The binder covers a largely helical surface of a cyclic nucleotide-binding domain-containing protein from Rhodospirillales. Leucines, valines and phenylalanines line this surface, with charged residues, strands and loops along its edges. The binder is a 78-residue minibinder with two helices joined by an acidic loop. Every structure and binding outcome here is computed, not measured.

Target sequence: MMGSEKSTAEKIADELLRASSNEDEQRASGPEQSEKHPFPKKVFEANQKIFDENDVADTAYILSSGAVDIRIGTLGDTPRLLTTIKVGDVFGELALLEERSHNAAAITTERSEVLEIPRKEFLNRLGASDLVMKTVVVHLSRRLSETTIELEELRKARWDG

Starting binder sequence: SDEEEERFAELLEELLEDATTQREALLRMIDEVDEEDDEDDEDEREDKALILMIFLAAIRHYVYMALYQYEEFRRRRR

In silico complex, binder last:
């Protein structure tokens, strides 16, 4: 086992995360104008938790200014930084796609403004979209979610065995 | 055991390859929305873009979570 060198899986993940740049997500969102945004703005001061692990998940966010860290393991021994959210990025988005609580914490590192995307409003817009688009994106998301749960169960089962 | 580690790594690789495929499909859908949308239906175009943006972000989050699970799995071995 190579301790210091990245595995093939880790290399693929690094490329995938690099390729999921802010520019790709901004292309998807289209133009957002401040005088015509459909979602409410909210301001957080530095070092505030927007949400924590195991909080009820009913809202996702788009960062419009500032900076937000995504952290995990806050309930365990060693909290870790997963990533830092850049302006234009979405976070907390699994609140819109799953029936689970948040599985990470979002914490501002400076004064930040966000747009709030309520789950109910998102689901209304998804339900109104054309059938092909709705079917494809929902199905793809479910496959990833199910595989992620299997990984979590394998990790947990190792400790019990 | 080495068998458990190999199974975990195999499942992780499957997830990452699937995420790559799904991301490419979503990006093609974004390109199609930009090229074929009728300007008379701007609200529908904005909704499609938002939906695709949310799913792209979800792929990214699933990948971060999978890497976290993998690192935790390896740490307990040593």
């Amino acid at each position: 086992m190579m301790g210091s060198e990245k595995s093939t899986a880790e290399k693929i993940a690094d490329e995938l995360l690099r390729a999921s740049s802010n520019e790709d997500e901004q292309r998807a969102s289209g133009p957002e104008q401040s005088e015509k945004h459909p979602f409410p703005k909210k301001v957080f001061e530095a070092n505030q938790k927007i949400f924590d692990e195991n909080d009820v998940a009913d809202t996702a966010y788009i960062l419009s200014s500032g900076a937000v860290d995504i952290r995990i393991g806050t309930l365990g021994d060693t909290p870790r930084l997963l990533t830092t959210i850049k302006v234009g990025d979405v976070f907390g988005e699994l609140a819109l796609l799953e029936e689970r609580s948040h599985n990470a914490a979002a914490i501002t590192t400076e004064r930040s403004e966000v747009l709030e995307i309520p789950r109910k409003e998102f689901l209304n817009r998804l339900g109104a979209s054309d059938l092909v688009m709705k079917t494809v994106v929902v199905h793809l998301s479910r496959r990833l979610s199910e595989t992620t749960i299997e990984l979590e169960e394998l990790r947990k089962a190792r400790w019990d065995g | 055991s080495d068998e458990e580690e190999e199974r975990f790594a195999e499942l992780l690789e499957e997830l990452l390859e699937d995420a790559t495929t799904q991301r490419e499909a979503l990006l093609r859908m974004i390109d199609e929305v930009d090229e074929e949308d009728d300007e008379d239906d701007e609200d529908e175009r904005e909704d499609k873009a938002l939906i695709l943006m949310i799913f792209l972000a979800a792929i990214r989050h699933y990948v971060y979570m999978a890497l976290y699970q993998y690192e935790e799995f390896r740490r307990r071995r040593r």

Each mutant is built on the working design, the best so far, and compared with it. Mutations always refer to the binder.

## Mutant 1

Can L27F/I54Y/Y64I/M65F out-bind the starting design? Binder I54 sits among target V90, L96, L97 and F122, and Y64 hydrogen-bonds to target T83. M65 touches target I72 and N103, while L27 has no regular partner.

Result: No, it is predicted to fall far short, with no reliable binding pose. Tyrosine may crowd the hydrophobic pocket, and isoleucine cannot keep the side-chain hydrogen bond, but these effects are not separated.

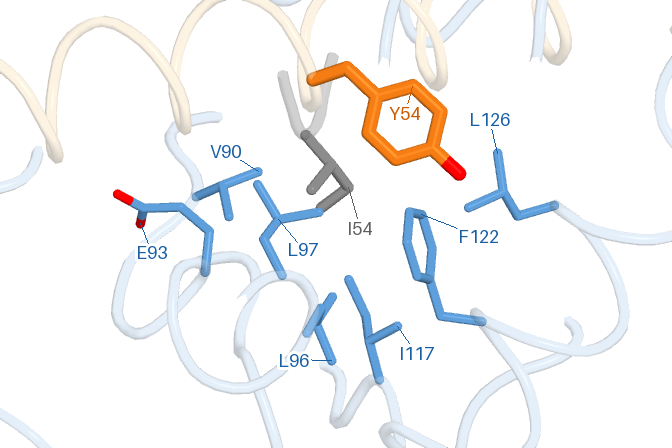
I54Y overlaid on the earlier pose near target V90, L96, L97 and F122, with the old side chain gray, the new one orange and target residues blue. Here and below, any dashes link polar atoms that lie close in one sampled model; the text counts only contacts that most of the models share.

## Mutant 2

Does L11M/D47E favour or disfavour binding? Binder L11 rests on target E150 and L151, and D47 forms a salt bridge with target R125.

Result: It strongly disfavours predicted binding. No dependable pose emerges to explain why such conservative changes cost so much.

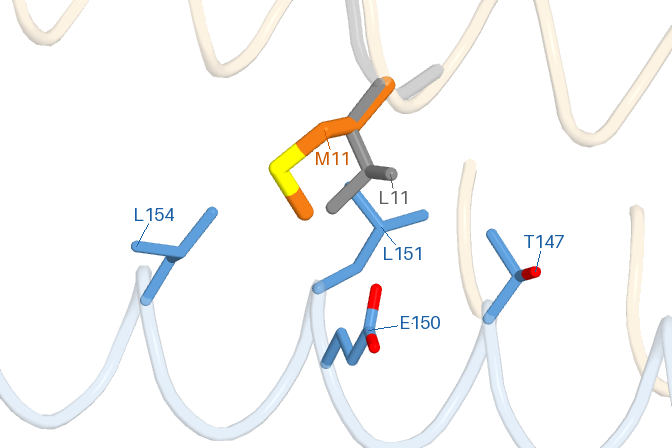
L11M overlaid on the earlier pose near target E150, L151 and L154.

## Mutant 3

Which way does affinity move with A58R/E71Y? Binder A58 grazes target E93, L94 and L97, while E71 pairs with target R80.

Result: Sharply downward in the prediction, leaving the pose uncertain. Arginine may not fit where alanine sat, and tyrosine gives up a charge pair.

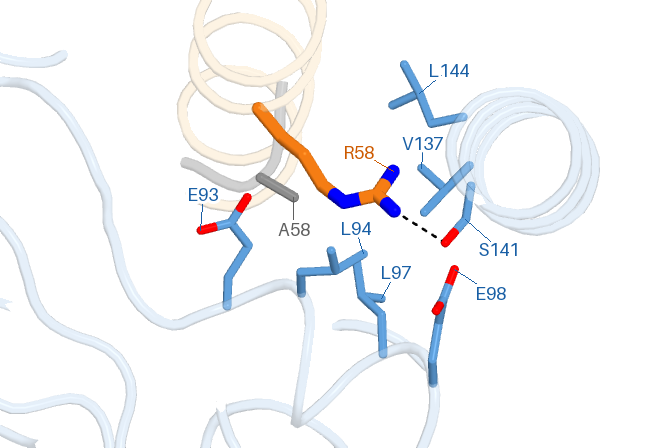
A58R beside target E93, L94 and L97.

## Mutant 4

Would L11D/A66I make a stronger or weaker binder? Binder L11 lies against target E150 and L151, and A66 just reaches that same leucine.

Result: Much weaker, as modelled, with no trustworthy pose. Aspartate beside a glutamate and a leucine plausibly brings repulsion and poor packing, though A66I may contribute.

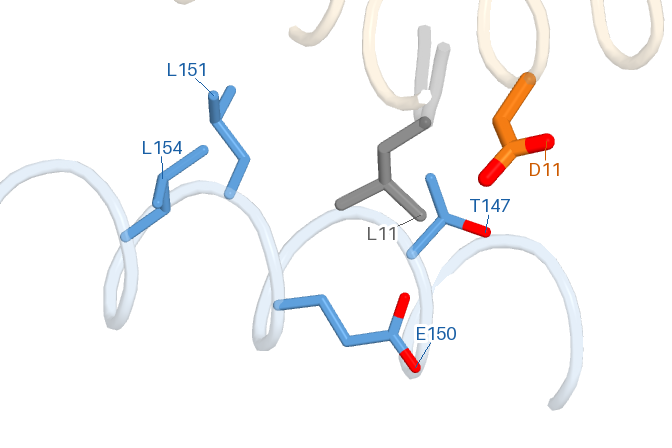
L11D beside target T147, E150 and L151.

## Mutant 5

Can L11M/R60Y beat the working design? Binder L11 contacts target E150 and L151, and R60 hydrogen-bonds to the backbone of target V90.

Result: No, its predicted binding falls short. The pose shifts, M11 keeps only target L151, and Y60 finds no lasting partner. L11M has now appeared in two losses, suggesting a poor fit, but never alone.

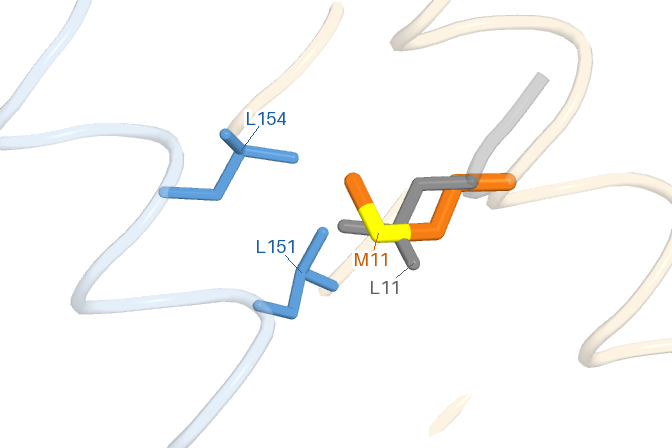
L11M near target L151 and L154, with the old binder overlaid on the new pose.

## Mutant 6

Does D40I/M65L/Q69Y/R76A help or hinder binding? Binder D40, in the loop, has no stable contact. On the second helix, M65 touches target I72 and N103, Q69 meets target E152 and hydrogen-bonds to R155, and R76 rests on target W159.

Result: It helps predicted binding, and this becomes the working design. Y69 spreads across target T148, L151, E152 and R155. L65 keeps target N103, A76 touches target R158 and W159, and I40 stays free. The ring's broader packing may outweigh the lost hydrogen bond, although the credit belongs to the whole set.

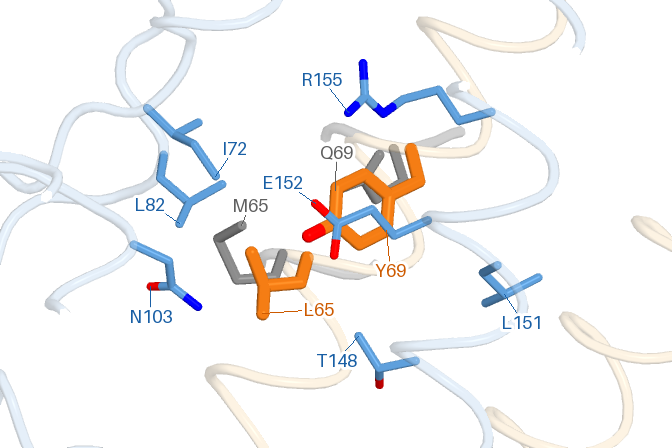
Q69Y and M65L among target N103, T148, L151, E152 and R155.

## Mutant 7

Where does affinity go with L50Q/F55I? Binder L50 leans on target F39, and F55 nestles among target L97, V137, V138 and S141.

Result: Far downward, by computation, and no convincing pose remains. Polar glutamine may suit the target's aromatic ring poorly, and branched isoleucine may fit awkwardly at 55.

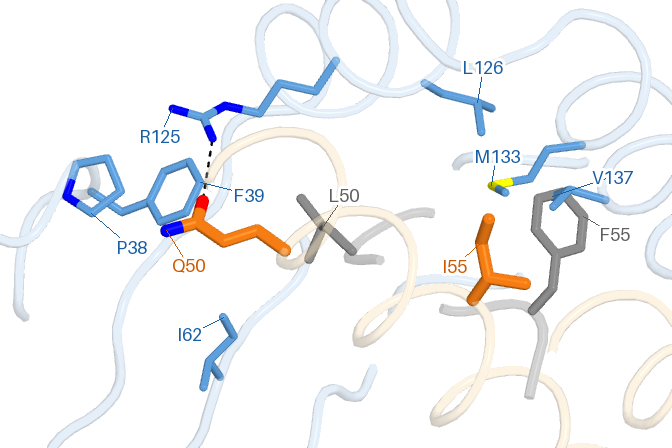
F55I and L50Q near target F39, L126, M133 and V137.

## Mutant 8

Is I59W/A76S a stronger or weaker binder? Binder I59 brushes target L144, and A76 sits against target R158 and W159.

Result: Weaker, according to the prediction. W59 reaches target R143, L144 and T147, but S76 loses its partners, and the pose shifts, breaking salt bridges to target E150 and R158. Tryptophan may win local contact by displacing the binder.

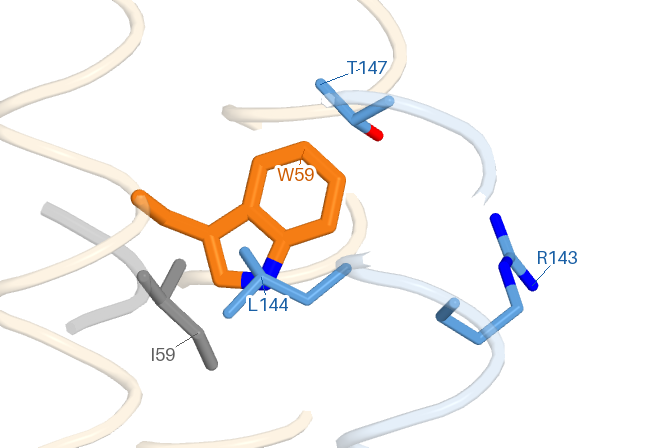
I59W beside target R143, L144 and T147.

## Mutant 9

Can E39H/F55K improve on the working design? Binder E39 is a loop residue without a consistent partner, while F55 occupies the patch around target L97, V137 and V138.

Result: No, it falls far short in the model and has no credible pose. Burying lysine's charge among hydrophobic side chains is the likelier cause.

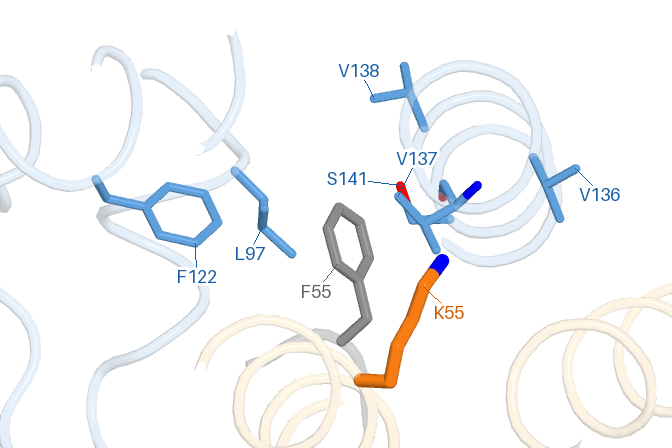
F55K overlaid on the earlier pose near target L97, V137 and V138.

## Mutant 10

Does L15Q/D18E/A19S/A57Y favour binding? Binder L15 lies on target T147 and T148, D18 pairs with target R143, and A19 skims target L144. A57 sits against target V90 and E93.

Result: It heavily disfavours predicted binding. Q15 hydrogen-bonds to target E150, E18 keeps the salt bridge, and S19 loses contact. Y57 adds target A9 and D89, hydrogen-bonding to the latter, but the pose moves and salt bridges elsewhere vanish. Its ring may be too large here.

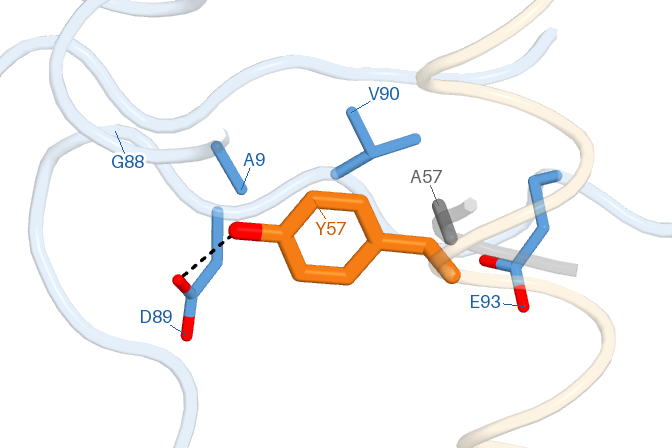
A57Y among target A9, D89, V90 and E93.

## Mutant 11

Which direction does affinity take with F55A/R60P/R75E? Binder F55 fills the patch at target L97, V137 and V138, R60 bonds to the backbone of target V90, and R75 touches target W159.

Result: Nowhere; predicted affinity stays about level, and the working design stands. A55 only grazes target L140, P60 has no steady partner, and E75 scarcely reaches target W159. A new salt bridge from binder K48 to target D130 may compensate, but the contacts do not really explain the tolerance.

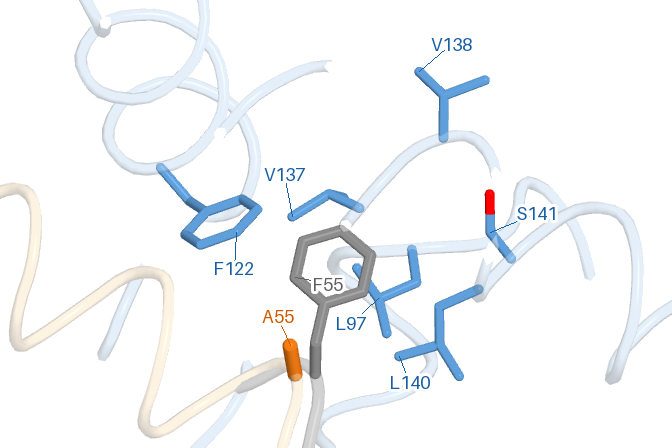
F55A near target L97, V137, V138 and L140.

## Mutant 12

Would you call M29L/A57L stronger or weaker? Binder M29 touches target V136, and A57 faces target V90 and E93.

Result: Far weaker in the prediction, without a settled pose. A second enlargement of 57 accompanies a loss, suggesting limited room, though M29L could also matter.

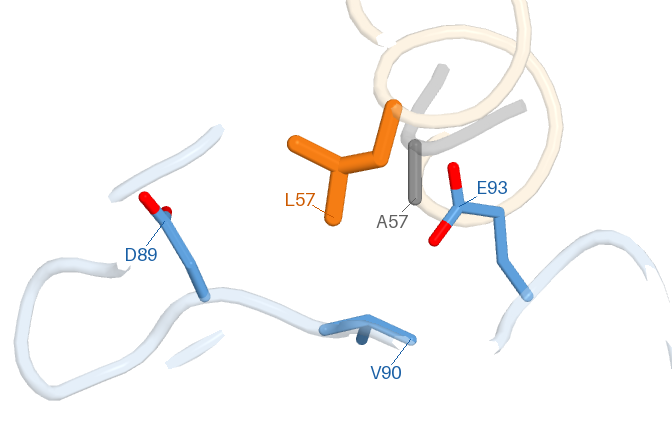
A57L beside target D89, V90 and E93.

## Mutant 13

Can I51L/F55M/I59L out-bind the working design? Binder I51 contacts target F122, L126 and M133, F55 lies between target L97 and V137, and I59 grazes target L144.

Result: No, it is predicted to trail badly. L51 keeps its partners, M55 leaves target L97 and V138 for L140, and L59 meets target L140 and L144. The pose shifts, suggesting that side-chain shape matters even when all three stay hydrophobic.

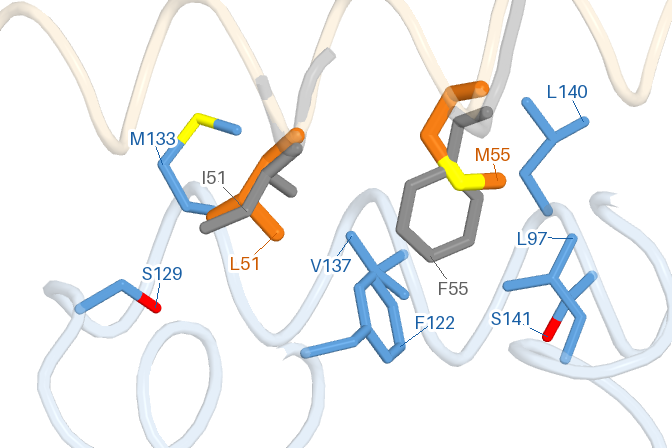
F55M and I51L near target F122, M133, V137 and L140.

## Mutant 14

Does Q22A/A25I/A58G favour or disfavour binding? Binder Q22 touches target L140 and L144 and hydrogen-bonds to the former's backbone. A25 has no regular contact, and A58 skims target E93, L94 and L97.

Result: It favours predicted binding and is carried forward. A22 and I25 both rest on target L140, G58 keeps its light contacts, and binder H61 gains a hydrogen bond to target E93. Hydrophobic cover for L140 may be worth more than glutamine's hydrogen bond, though no mutation is tested alone.

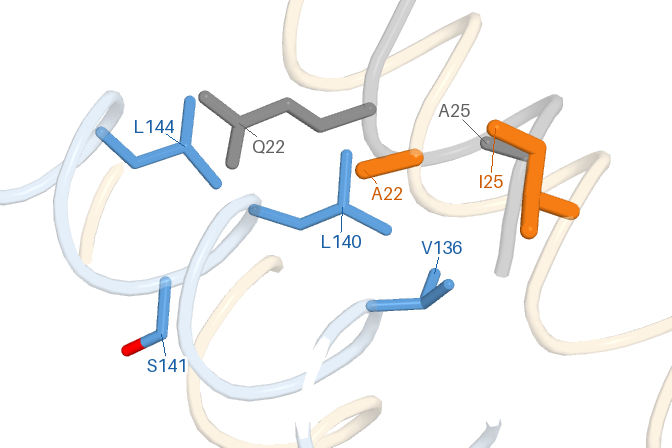
Q22A and A25I near target V136, L140 and L144.

## Mutant 15

Which way does E14R/L26F move affinity? On the binder's first helix, E14 just reaches target T147 and L26 contacts target V137.

Result: Upward, as computed, making this the working design. F26 spans target V137 and L140, plausibly covering more hydrophobic surface. R14 only brushes target T147 and E150, but reversing the charge near that glutamate may also help.

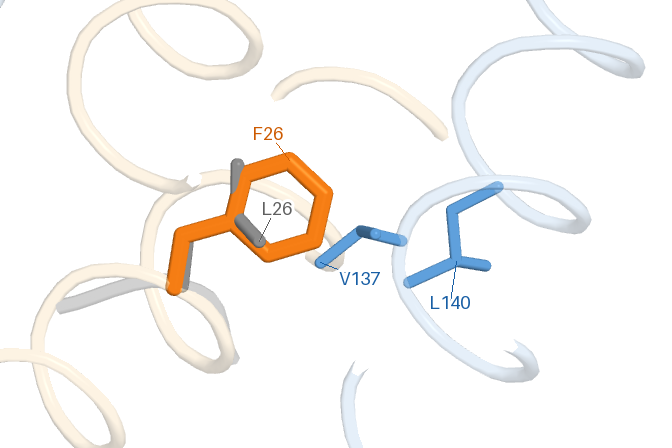
L26F beside target V137 and L140.

## Mutant 16

Does F26Y/L52D/Y62F give a stronger or weaker binder? Binder F26 covers target V137 and L140, and L52 touches target M133. Y62 lies among target L94, L144, S145 and T148 and hydrogen-bonds to E98.

Result: Much weaker, the model predicts. Y26 moves to target M133, D52 sits near the like-charged target D130, and F62 turns toward target L140, S141 and L144 without its hydrogen bond. Each change could hurt.

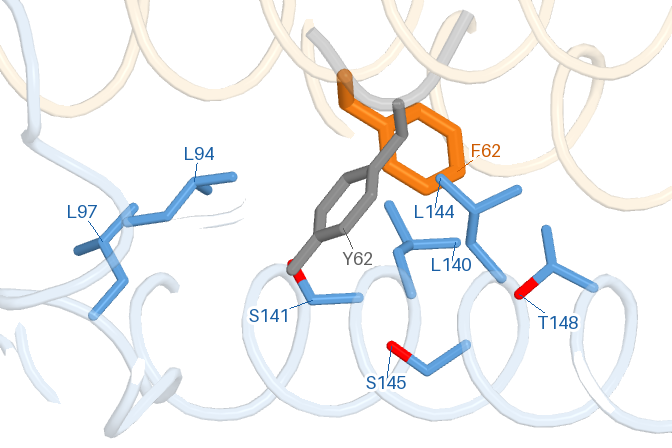
Y62F among target L94, L140, S141, L144 and T148.

## Mutant 17

Can L11V/D18E/F55A outdo the working design? Binder L11 touches target T147, E150 and L151, D18 pairs with target R143, and F55 now also reaches target F122 and L126 from its patch.

Result: No, the prediction is roughly a tie, so nothing is kept. V11 trades target T147 for L154, and E18 keeps its bridge while hydrogen-bonding to target T147. A55 retains only target V137, which binder I51 now also contacts, perhaps offsetting the missing ring.

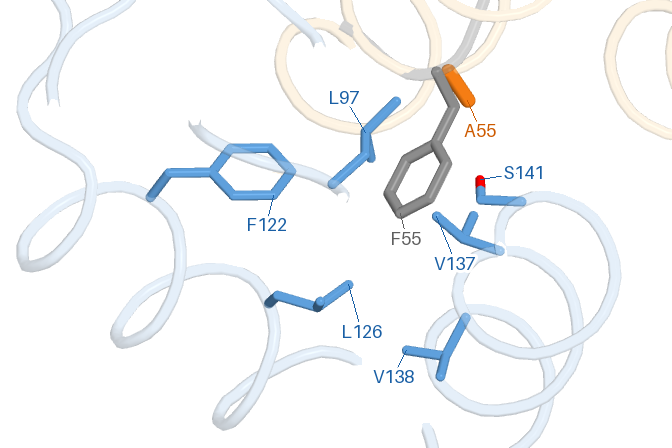
F55A near target L97, F122, L126 and V137.

## Mutant 18

Does D47H/L52K/L56A/A57R help or hinder binding? Binder D47 pairs with target R125, L52 touches target M133, L56 grazes target E25 and A28, and A57 faces target V90 and E93.

Result: It greatly hinders predicted binding, and no reliable pose appears. A lost charge pair, a charge at 52 and renewed bulk at 57 are all plausible causes.

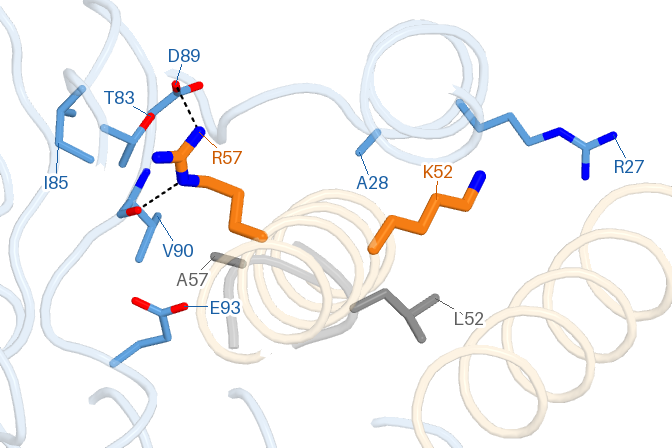
A57R and L52K near target A28, D89, V90 and E93.

## Mutant 19

Where does L11V/E39K take affinity? Binder L11 contacts target T147, E150 and L151, while E39 has no steady partner.

Result: Nowhere; the computed affinity stays about the same, and the working design is retained. V11 rests on target E150, L151 and L154, and K39 stays free. Valine apparently preserves enough hydrophobic contact.

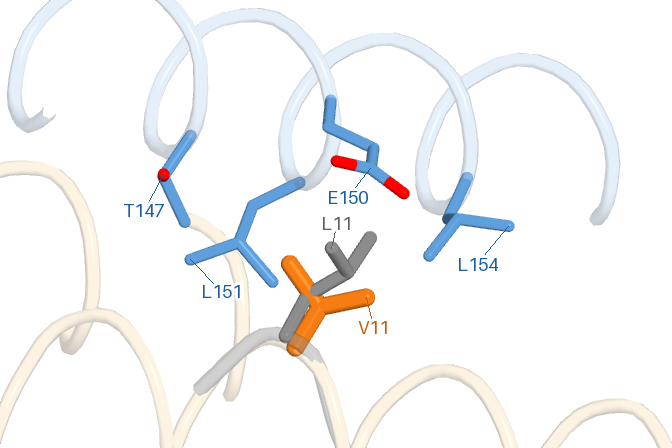
L11V beside target T147, E150, L151 and L154.

## What the target wants

The best design is mutant 15, which carries E14R/Q22A/A25I/L26F/D40I/A58G/M65L/Q69Y/R76A and is predicted to bind far better than the start.

Final binder sequence: SDEEEERFAELLERLLEDATTAREIFLRMIDEVDEEDDEIDEDEREDKALILMIFLAGIRHYVYLALYYYEEFRRARR

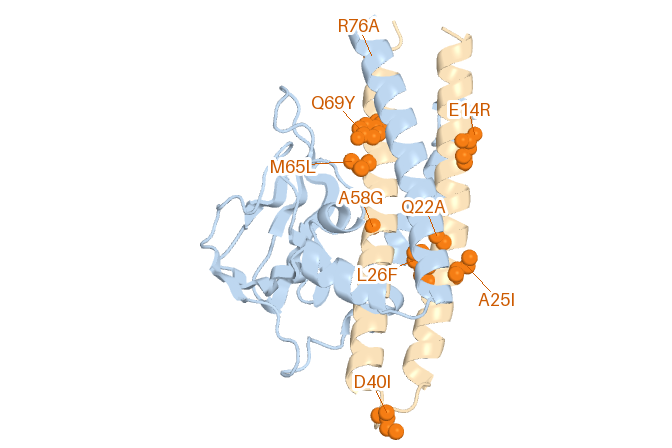
The final complex, with the target pale blue, the binder pale orange and side chains that differ from the start as orange spheres.

Because every mutant combines changes, advice on single positions is inference. The predictions favour hydrophobic cover along the target's helices: binder positions 22, 25 and 26 around target V137 and L140, leucine or valine at 11 against target L151, and tyrosine at 69 across target T148 to R155.

On the binder's second helix, they favour keeping L50, I51, L52 and I54 on the hydrophobic surface, with small residues at 57 and 58. Position 55 appears to accept phenylalanine or alanine, whereas isoleucine, methionine and lysine occur only in weaker predicted binders. The favoured polar anchors are binder Y62 to target E98, Y64 to target T83, an acid at 18 to target R143, and D47 to target R125.

The predictions argue against charges on hydrophobic patches, acids beside target E150 or D130, and bulk at binder positions 57 to 59, where extra local contact can come at the expense of the whole pose.